Designing a minibinder against a bacterial NUDIX domain-containing protein

A phenylalanine on a strand of the target, with leucine, valine and alanine for company, marks the site addressed here. Around this nonpolar patch lie histidines and several acidic side chains. The target is a bacterial NUDIX domain-containing protein, possibly a single domain of it, and the binder is a 67-residue minibinder.

Target sequence: MSTRQYPSRPFVGVGGIVFIDGRVVLVKRRHEPLAGQWSLPGGAIELGETLHEGLRRELREEIGIETSVGPLVELFDRITHDTEGRVRYHYVLADYLCHHLSGELRPGSDAEAVALADPADLSSYAVTKTATAVIRRAVDLAVQGESPGSHRDR

Starting binder sequence: MKKYTLEELQERMANALKQRDSWGKKYNSEEGKNIPEFKRKYKHYMLIYFSLDPQIKAAKREEEAAQ

Folding the sequences together gives this model.
């Protein structure tokens, strides 16, 4: 199969929350599922890759940046059915907080566009509720861990 | 792929820390802790700091390897 549709088993996908200049990187999807929608960059891992290896590869290919992978933010299912009730897409998705190390953002072959969005106001991008929640959680993680010796706000 | 020099990254970091500290004082004050803009600004500069720190570490490692 040349597509991810109607799989014989779930795919494992990875997504990255990358902050640049205080804003989160979003991609406009070129292909299904979610074609035409803004979402986190990422994709399916390939056979033989760890989750981190696959995520670094996808970020390089999709948005042109080198990254290191930080903590897991959320692990969840994405299951899509067709009009006849058959499973059209089935992913287990692992979204990680990532660090931008180098490279300038540019859309890759699988992305129609790339944007830097204010994580406090994602409304103009119409991202999913799940993506919004993951981004919000990633902000909290990034803020919590950055100042050695600082008082943490709980 | 463009690289920022270590000096450029350190200047950006110094500004981000200065802004974080300024907004942090406002956010931590009794009158300011419930003002959403102060919290938003504090988080904004925390995220800038978050992204600069690993770039600075990578740039320092690169300079050491070139010696």
């Amino acid at each position: 199969m040349s597509t991810r549709q109607y799989p014989s088993r779930p795919f494992v996908g990875v997504g990255g929350i990358v902050f640049i200049d205080g804003r989160v990187v979003l991609v406009k999807r070129r292909h299904e599922p979610l074609a035409g929608q803004w979402s986190l960059p990422g994709g399916a891992i390939e056979l033989g890759e760890t989750l981190h290896e696959g995520l670094r590869r996808e970020l390089r290919e999709e948005i042109g940046i080198e990254t290191s992978v930080g903590p897991l933010v959320e692990l969840f299912d994405r299951i899509t059915h067709d009009t006849e009730g058959r499973v059209r897409y089935h992913y287990v998705l692992a979204d990680y907080l990532c660090h931008h190390l180098s490279g300038e953002l540019r859309p890759g072959s699988d992305a129609e566009a790339v944007a830097l969005a204010d994580p406090a106001d994602l409304s103009s991008y119409a991202v999913t509720k799940t993506a919004t929640a993951v981004i919000r959680r990633a902000v909290d993680l990034a803020v919590q861990g950055e100042s050695p010796g600082s008082h943490r706000d709980r | 792929m463009k690289k920022y020099t270590l000096e450029e990254l350190q200047e950006r970091m110094a500004n981000a820390l200065k802004q974080r500290d300024s907004w942090g004082k406002k956010y931590n004050s009794e009158e300011g802790k419930n003002i959403p803009e102060f919290k938003r600004k504090y988080k904004h500069y925390m995220l800038i700091y978050f992204s600069l720190d690993p770039q600075i570490k990578a740039a320092k490692r690169e300079e050491e390897a070139a010696q």

Every structure described, and every gain, loss or lack of change, is a computational estimate and not a measurement. In the starting model, the binder's second helix supplies most of the interface. Each mutant is made from the best design so far, called the parent, and is compared with it.

1. P54N gives a large predicted loss. In the parent, P54 lies in the binder's second helix and rests against H99 on a target strand. The mutant cannot be placed on the target with confidence, so its contacts are unknown. Proline offers a compact nonpolar ring and constrains the backbone, and either property may be what this position needs.

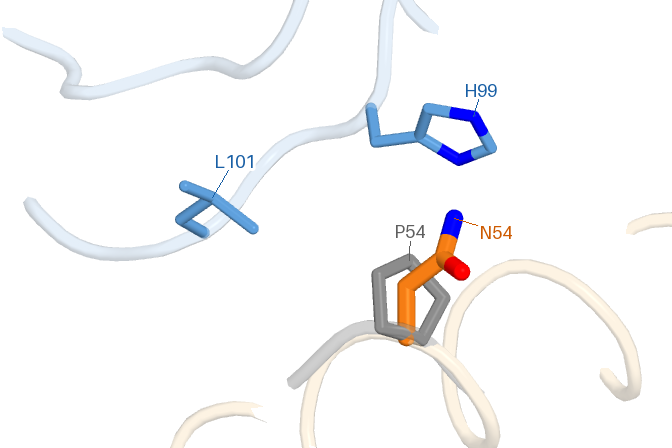
P54N near target H99 and L101, with the mutant laid onto the parent's pose; in the close-ups the old side chain is gray, the new one orange and target residues blue. The close-ups each come from a single predicted structure, whose polar contacts are dashed; the text follows the consensus of the predictions, so the two can differ.

2. K2Y is predicted to be harmless, though no improvement. K2, in the binder's N-terminal loop, forms a salt bridge with target E104. Tyrosine gives up the charge and only grazes that glutamate, while binder M1 comes into contact with it. Either the salt bridge is worth little or the methionine compensates. The parent keeps K2.

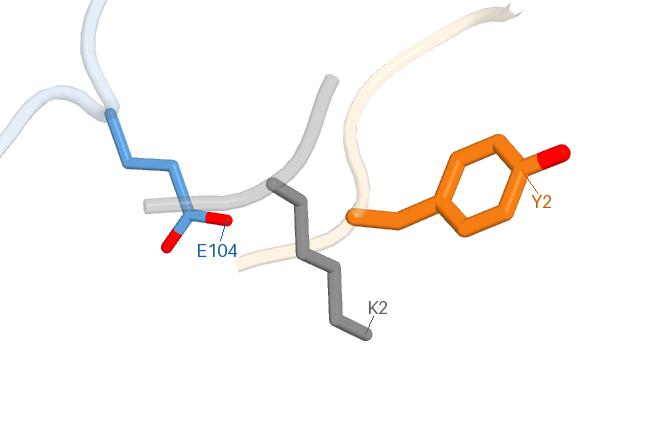
K2Y beside target E104, with the parent laid onto the mutant's pose.

3. Y42F is disfavored by the calculation. Y42, in the second helix, makes only glancing contact with target E146, yet removing its hydroxyl leaves the binder without a reliable pose. So faint a contact does not explain the loss. The hydroxyl may instead help to organize the binder itself.

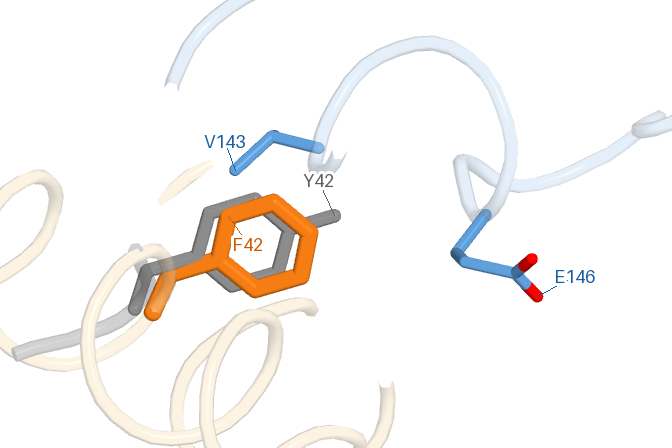
Y42F with target V143 and E146.

4. I48Q is expected to hurt badly. I48 of the second helix lies against D21 in a target loop. Although glutamine could in principle donate a hydrogen bond to an aspartate, no dependable model of the complex emerges. An acidic neighbor is not sufficient reason to install a polar side chain, and the shape of isoleucine may matter more here.

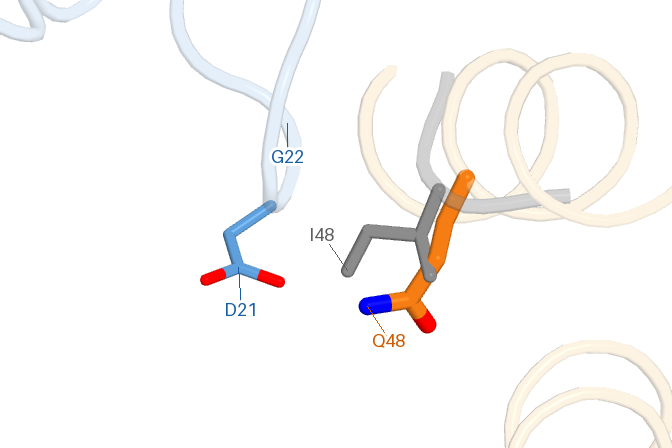
I48Q near target D21 and G22, with the mutant laid onto the parent's pose.

5. I48L also produces a large predicted loss. The contact with target D21 again gives way to an uncertain pose, even though leucine matches isoleucine in size and nonpolar character. The two differ in where they branch, which suggests that the position depends on isoleucine's branch close to the backbone.

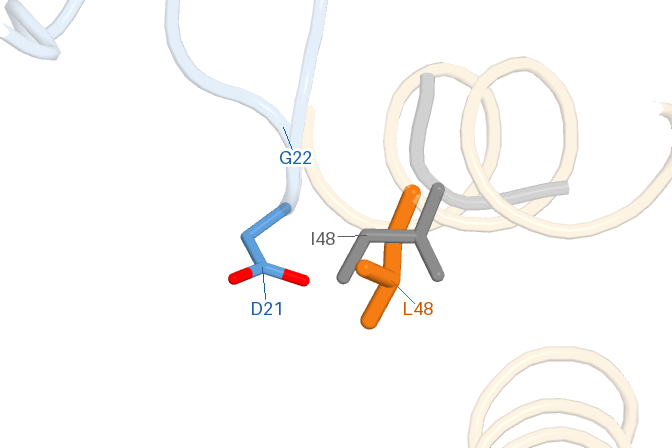
I48L with target D21 and G22.

6. The calculation strongly disfavors P54R. A long, charged side chain replaces the small ring that meets target H99, and the binder's placement becomes doubtful. With asparagine and arginine both faring poorly, the likely requirement is proline's close fit or its effect on the helix backbone.

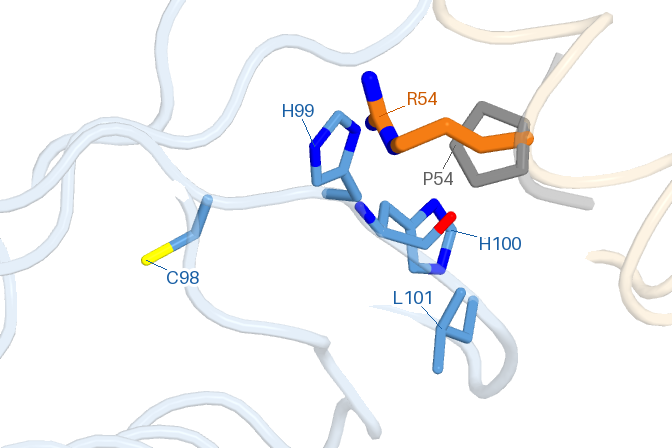
P54R near target C98, H99, H100 and L101, with the mutant laid onto the parent's pose.

7. Y42W is predicted to be very harmful. The light touch of tyrosine on target E146 is replaced by no trustworthy arrangement at all. Tryptophan, like phenylalanine, lacks the hydroxyl, and its extra bulk may account for the larger penalty. An aromatic ring alone does not seem to satisfy this position.

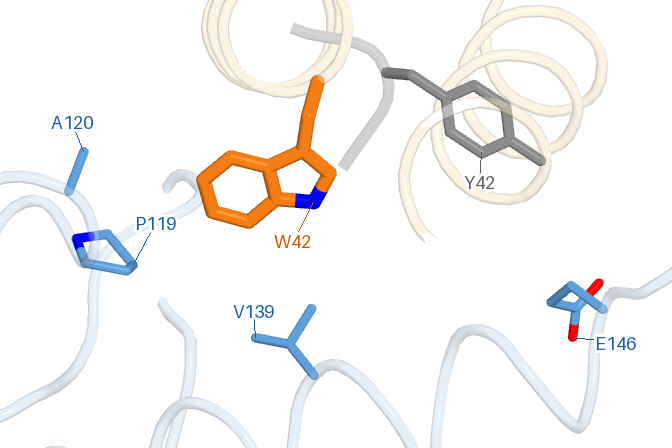
Y42W with target P119, A120, V139 and E146.

8. Y49Q and D53N together give a predicted gain. Both lie in the second helix. Y49 leans on target E146 and hydrogen-bonds to its backbone, whereas Q49 keeps the contact and bonds to the side chain. D53 has no consistent partner, but N53 also hydrogen-bonds to E146. Binder L47 additionally reaches target V143. Amides are good donors to a carboxylate, and removing D53 may relieve charge repulsion, although the credit cannot be divided between the mutations. This double mutant becomes the parent.

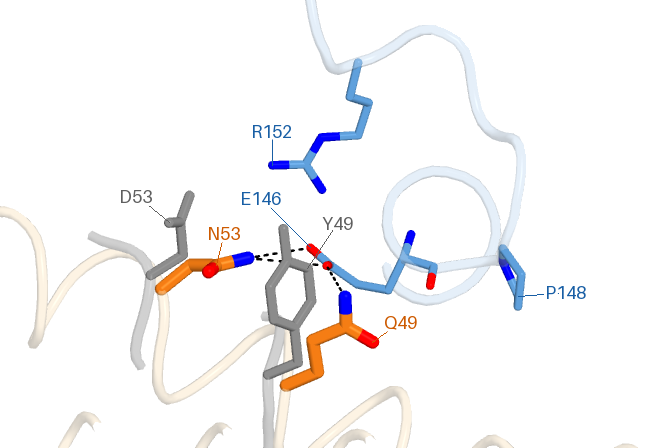
Y49Q and D53N with target E146, P148 and R152.

9. R20Y is expected to hurt. R20 reaches from the binder's first helix to donate a hydrogen bond to the backbone of target E146 and to lie against P148. Tyrosine preserves the proline contact but loses the bond. That bond, or the positive charge near an acidic residue, probably makes arginine the better choice, and it is retained.

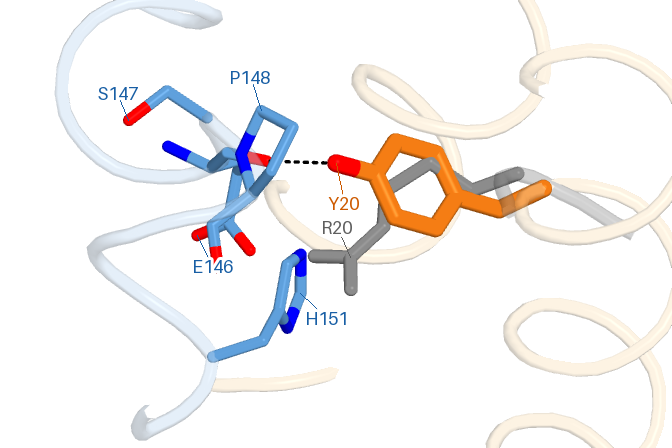
R20Y with target E146, S147, P148 and H151.

10. The combination of R40S and F50V is heavily disfavored by the calculation. In the second helix, R40 forms a salt bridge with target D118 and touches A120, while serine holds no lasting contact. F50 sits among target F19, L97, H99 and A142, while valine merely brushes A142. The mutant thus gives up both an ion pair and much of its nonpolar packing. Either could be costly, and their shares cannot be separated.

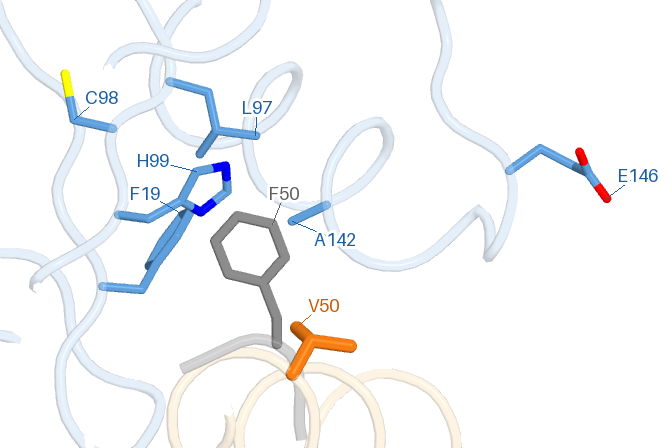
F50V, from the double mutant, with target F19, L97, C98, H99, A142 and E146.

11. A58L is predicted to be helpful. Alanine at this point of the second helix has no regular contact with the target, whereas leucine just reaches L101 on a target strand. Pairing two leucines can shield nonpolar surface from water, which may extend the interface, but the contact is light and may not be the whole explanation. L58 is carried forward in the new parent.

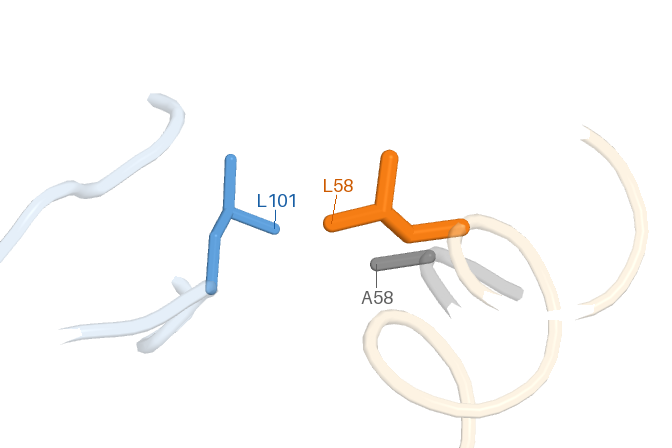
A58L beside target L101.

12. N15F leaves the prediction essentially unchanged. Neither asparagine nor phenylalanine at this position in the first helix makes sustained contact with the target. A larger nonpolar side chain apparently adds nothing where it has no partner, and the mutation is not kept.

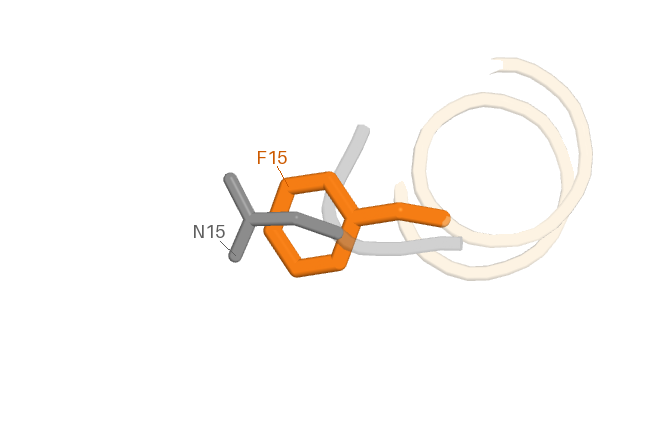
N15F, with no target residue close enough to be drawn.

13. L47V is neutral in the calculation. L47, in the second helix, contacts target F19, G22, V139 and V143. The shorter valine keeps F19 and G22 but no longer reaches the valines of the target helix. Meanwhile binder K43 picks up V143, and binder F50 loses F19. The patch seems to tolerate some redistribution of packing, but with no advantage to valine, L47 stays.

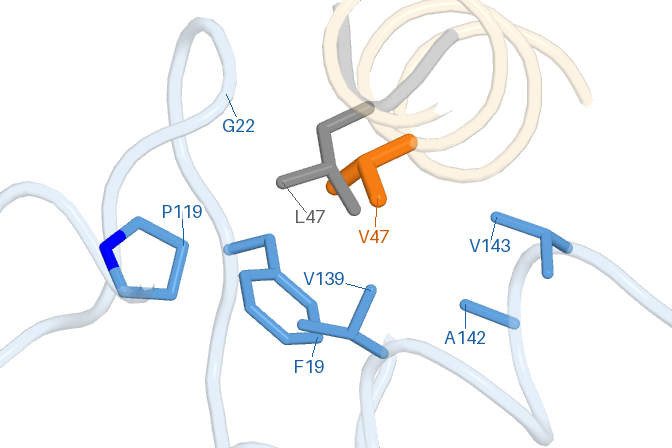
L47V with target F19, G22, P119, V139, A142 and V143.

14. For I48H, the predicted loss is large. Histidine maintains isoleucine's contact with target D21 and even adds a hydrogen bond to it, so the contacts do not account for the result. Taken with glutamine and leucine, it points to a need for isoleucine's particular shape. A new hydrogen bond does not guarantee a better design.

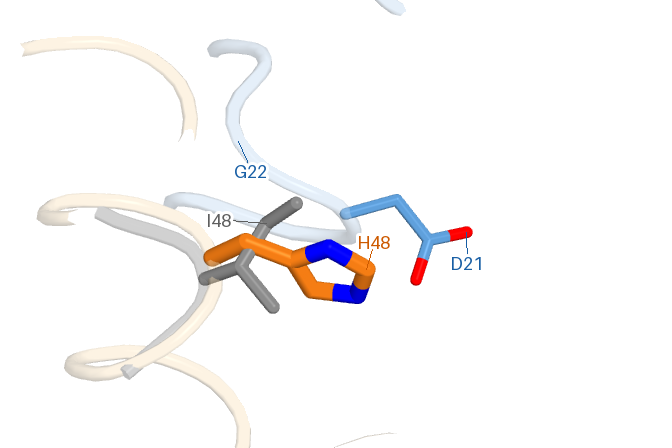
I48H with target D21 and G22.

15. M1Y is expected neither to help nor to hurt. In the current parent, the terminal methionine lies against target E104. Tyrosine does the same and adds a hydrogen bond through its own backbone. As with K2Y, changing the contacts of this loop makes little difference, perhaps because a chain end is mobile. M1 remains.

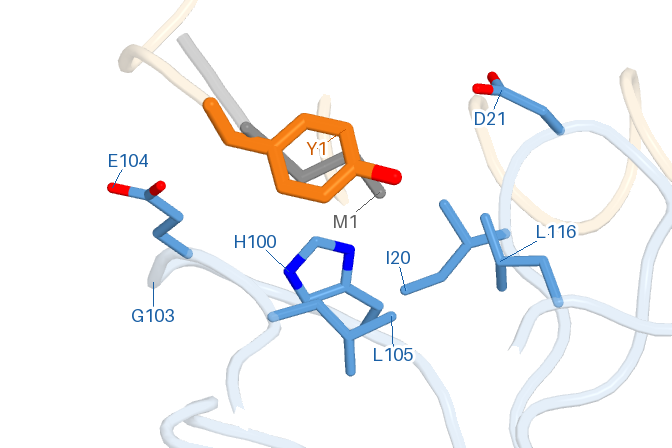
M1Y with target I20, D21, H100, G103, E104, L105 and L116.

16. K43Y is favored by the calculation. K43, in the second helix, forms a salt bridge with target D140. Tyrosine abandons that pairing and lies across V139 and V143 of the same target helix, while binder K2 gains a backbone hydrogen bond to E104. Covering the valines with an aromatic ring plausibly returns more than an ion pair that must compete with water. The mutation is kept.

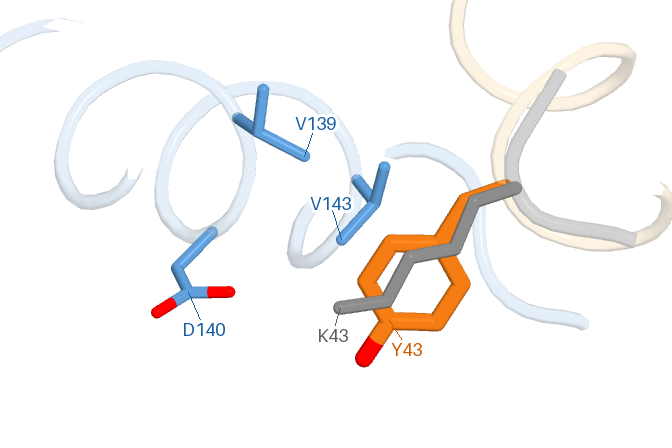
K43Y with target V139, D140 and V143.

The best design overall is this last mutant, which carries K43Y, Y49Q, D53N and A58L. It is predicted to be far better than the start, and its interface is modelled with confidence.

Final binder sequence: MKKYTLEELQERMANALKQRDSWGKKYNSEEGKNIPEFKRKYYHYMLIQFSLNPQIKLAKREEEAAQ

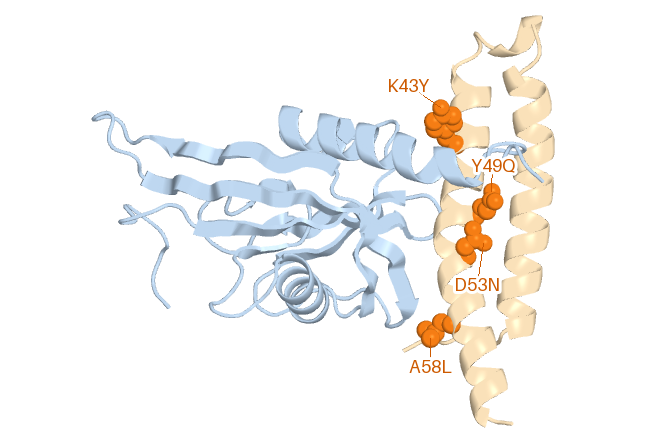
The final complex, with the target pale blue, the binder pale orange and the side chains that differ from the start shown as orange spheres.

Against this target, the predictions favor a helix that covers the nonpolar patch and places polar partners around it. Binder F50 supplies an aromatic ring among target F19, L97, H99 and A142. L47 covers F19 and G22, where valine also serves, and Y43 and M46 add nonpolar bulk along the target helix near V143. At the other end, L58 meets target L101 and Q55 hydrogen-bonds to H100.

Target E146 is best served by hydrogen-bond donors: the amides Q49 and N53, favored as a pair, for its side chain, and R20 for its backbone. Binder R40 provides a positive partner for target D118, whereas the salt bridges to D140 and E104 appear dispensable.

The calculations argue against replacing binder I48, P54 or Y42, even with a close relative in the case of I48 and Y42. They also disfavor giving up R20 or shrinking R40 and F50 together. Aromatic substitutions at binder positions 1, 2 and 15 bring no predicted benefit.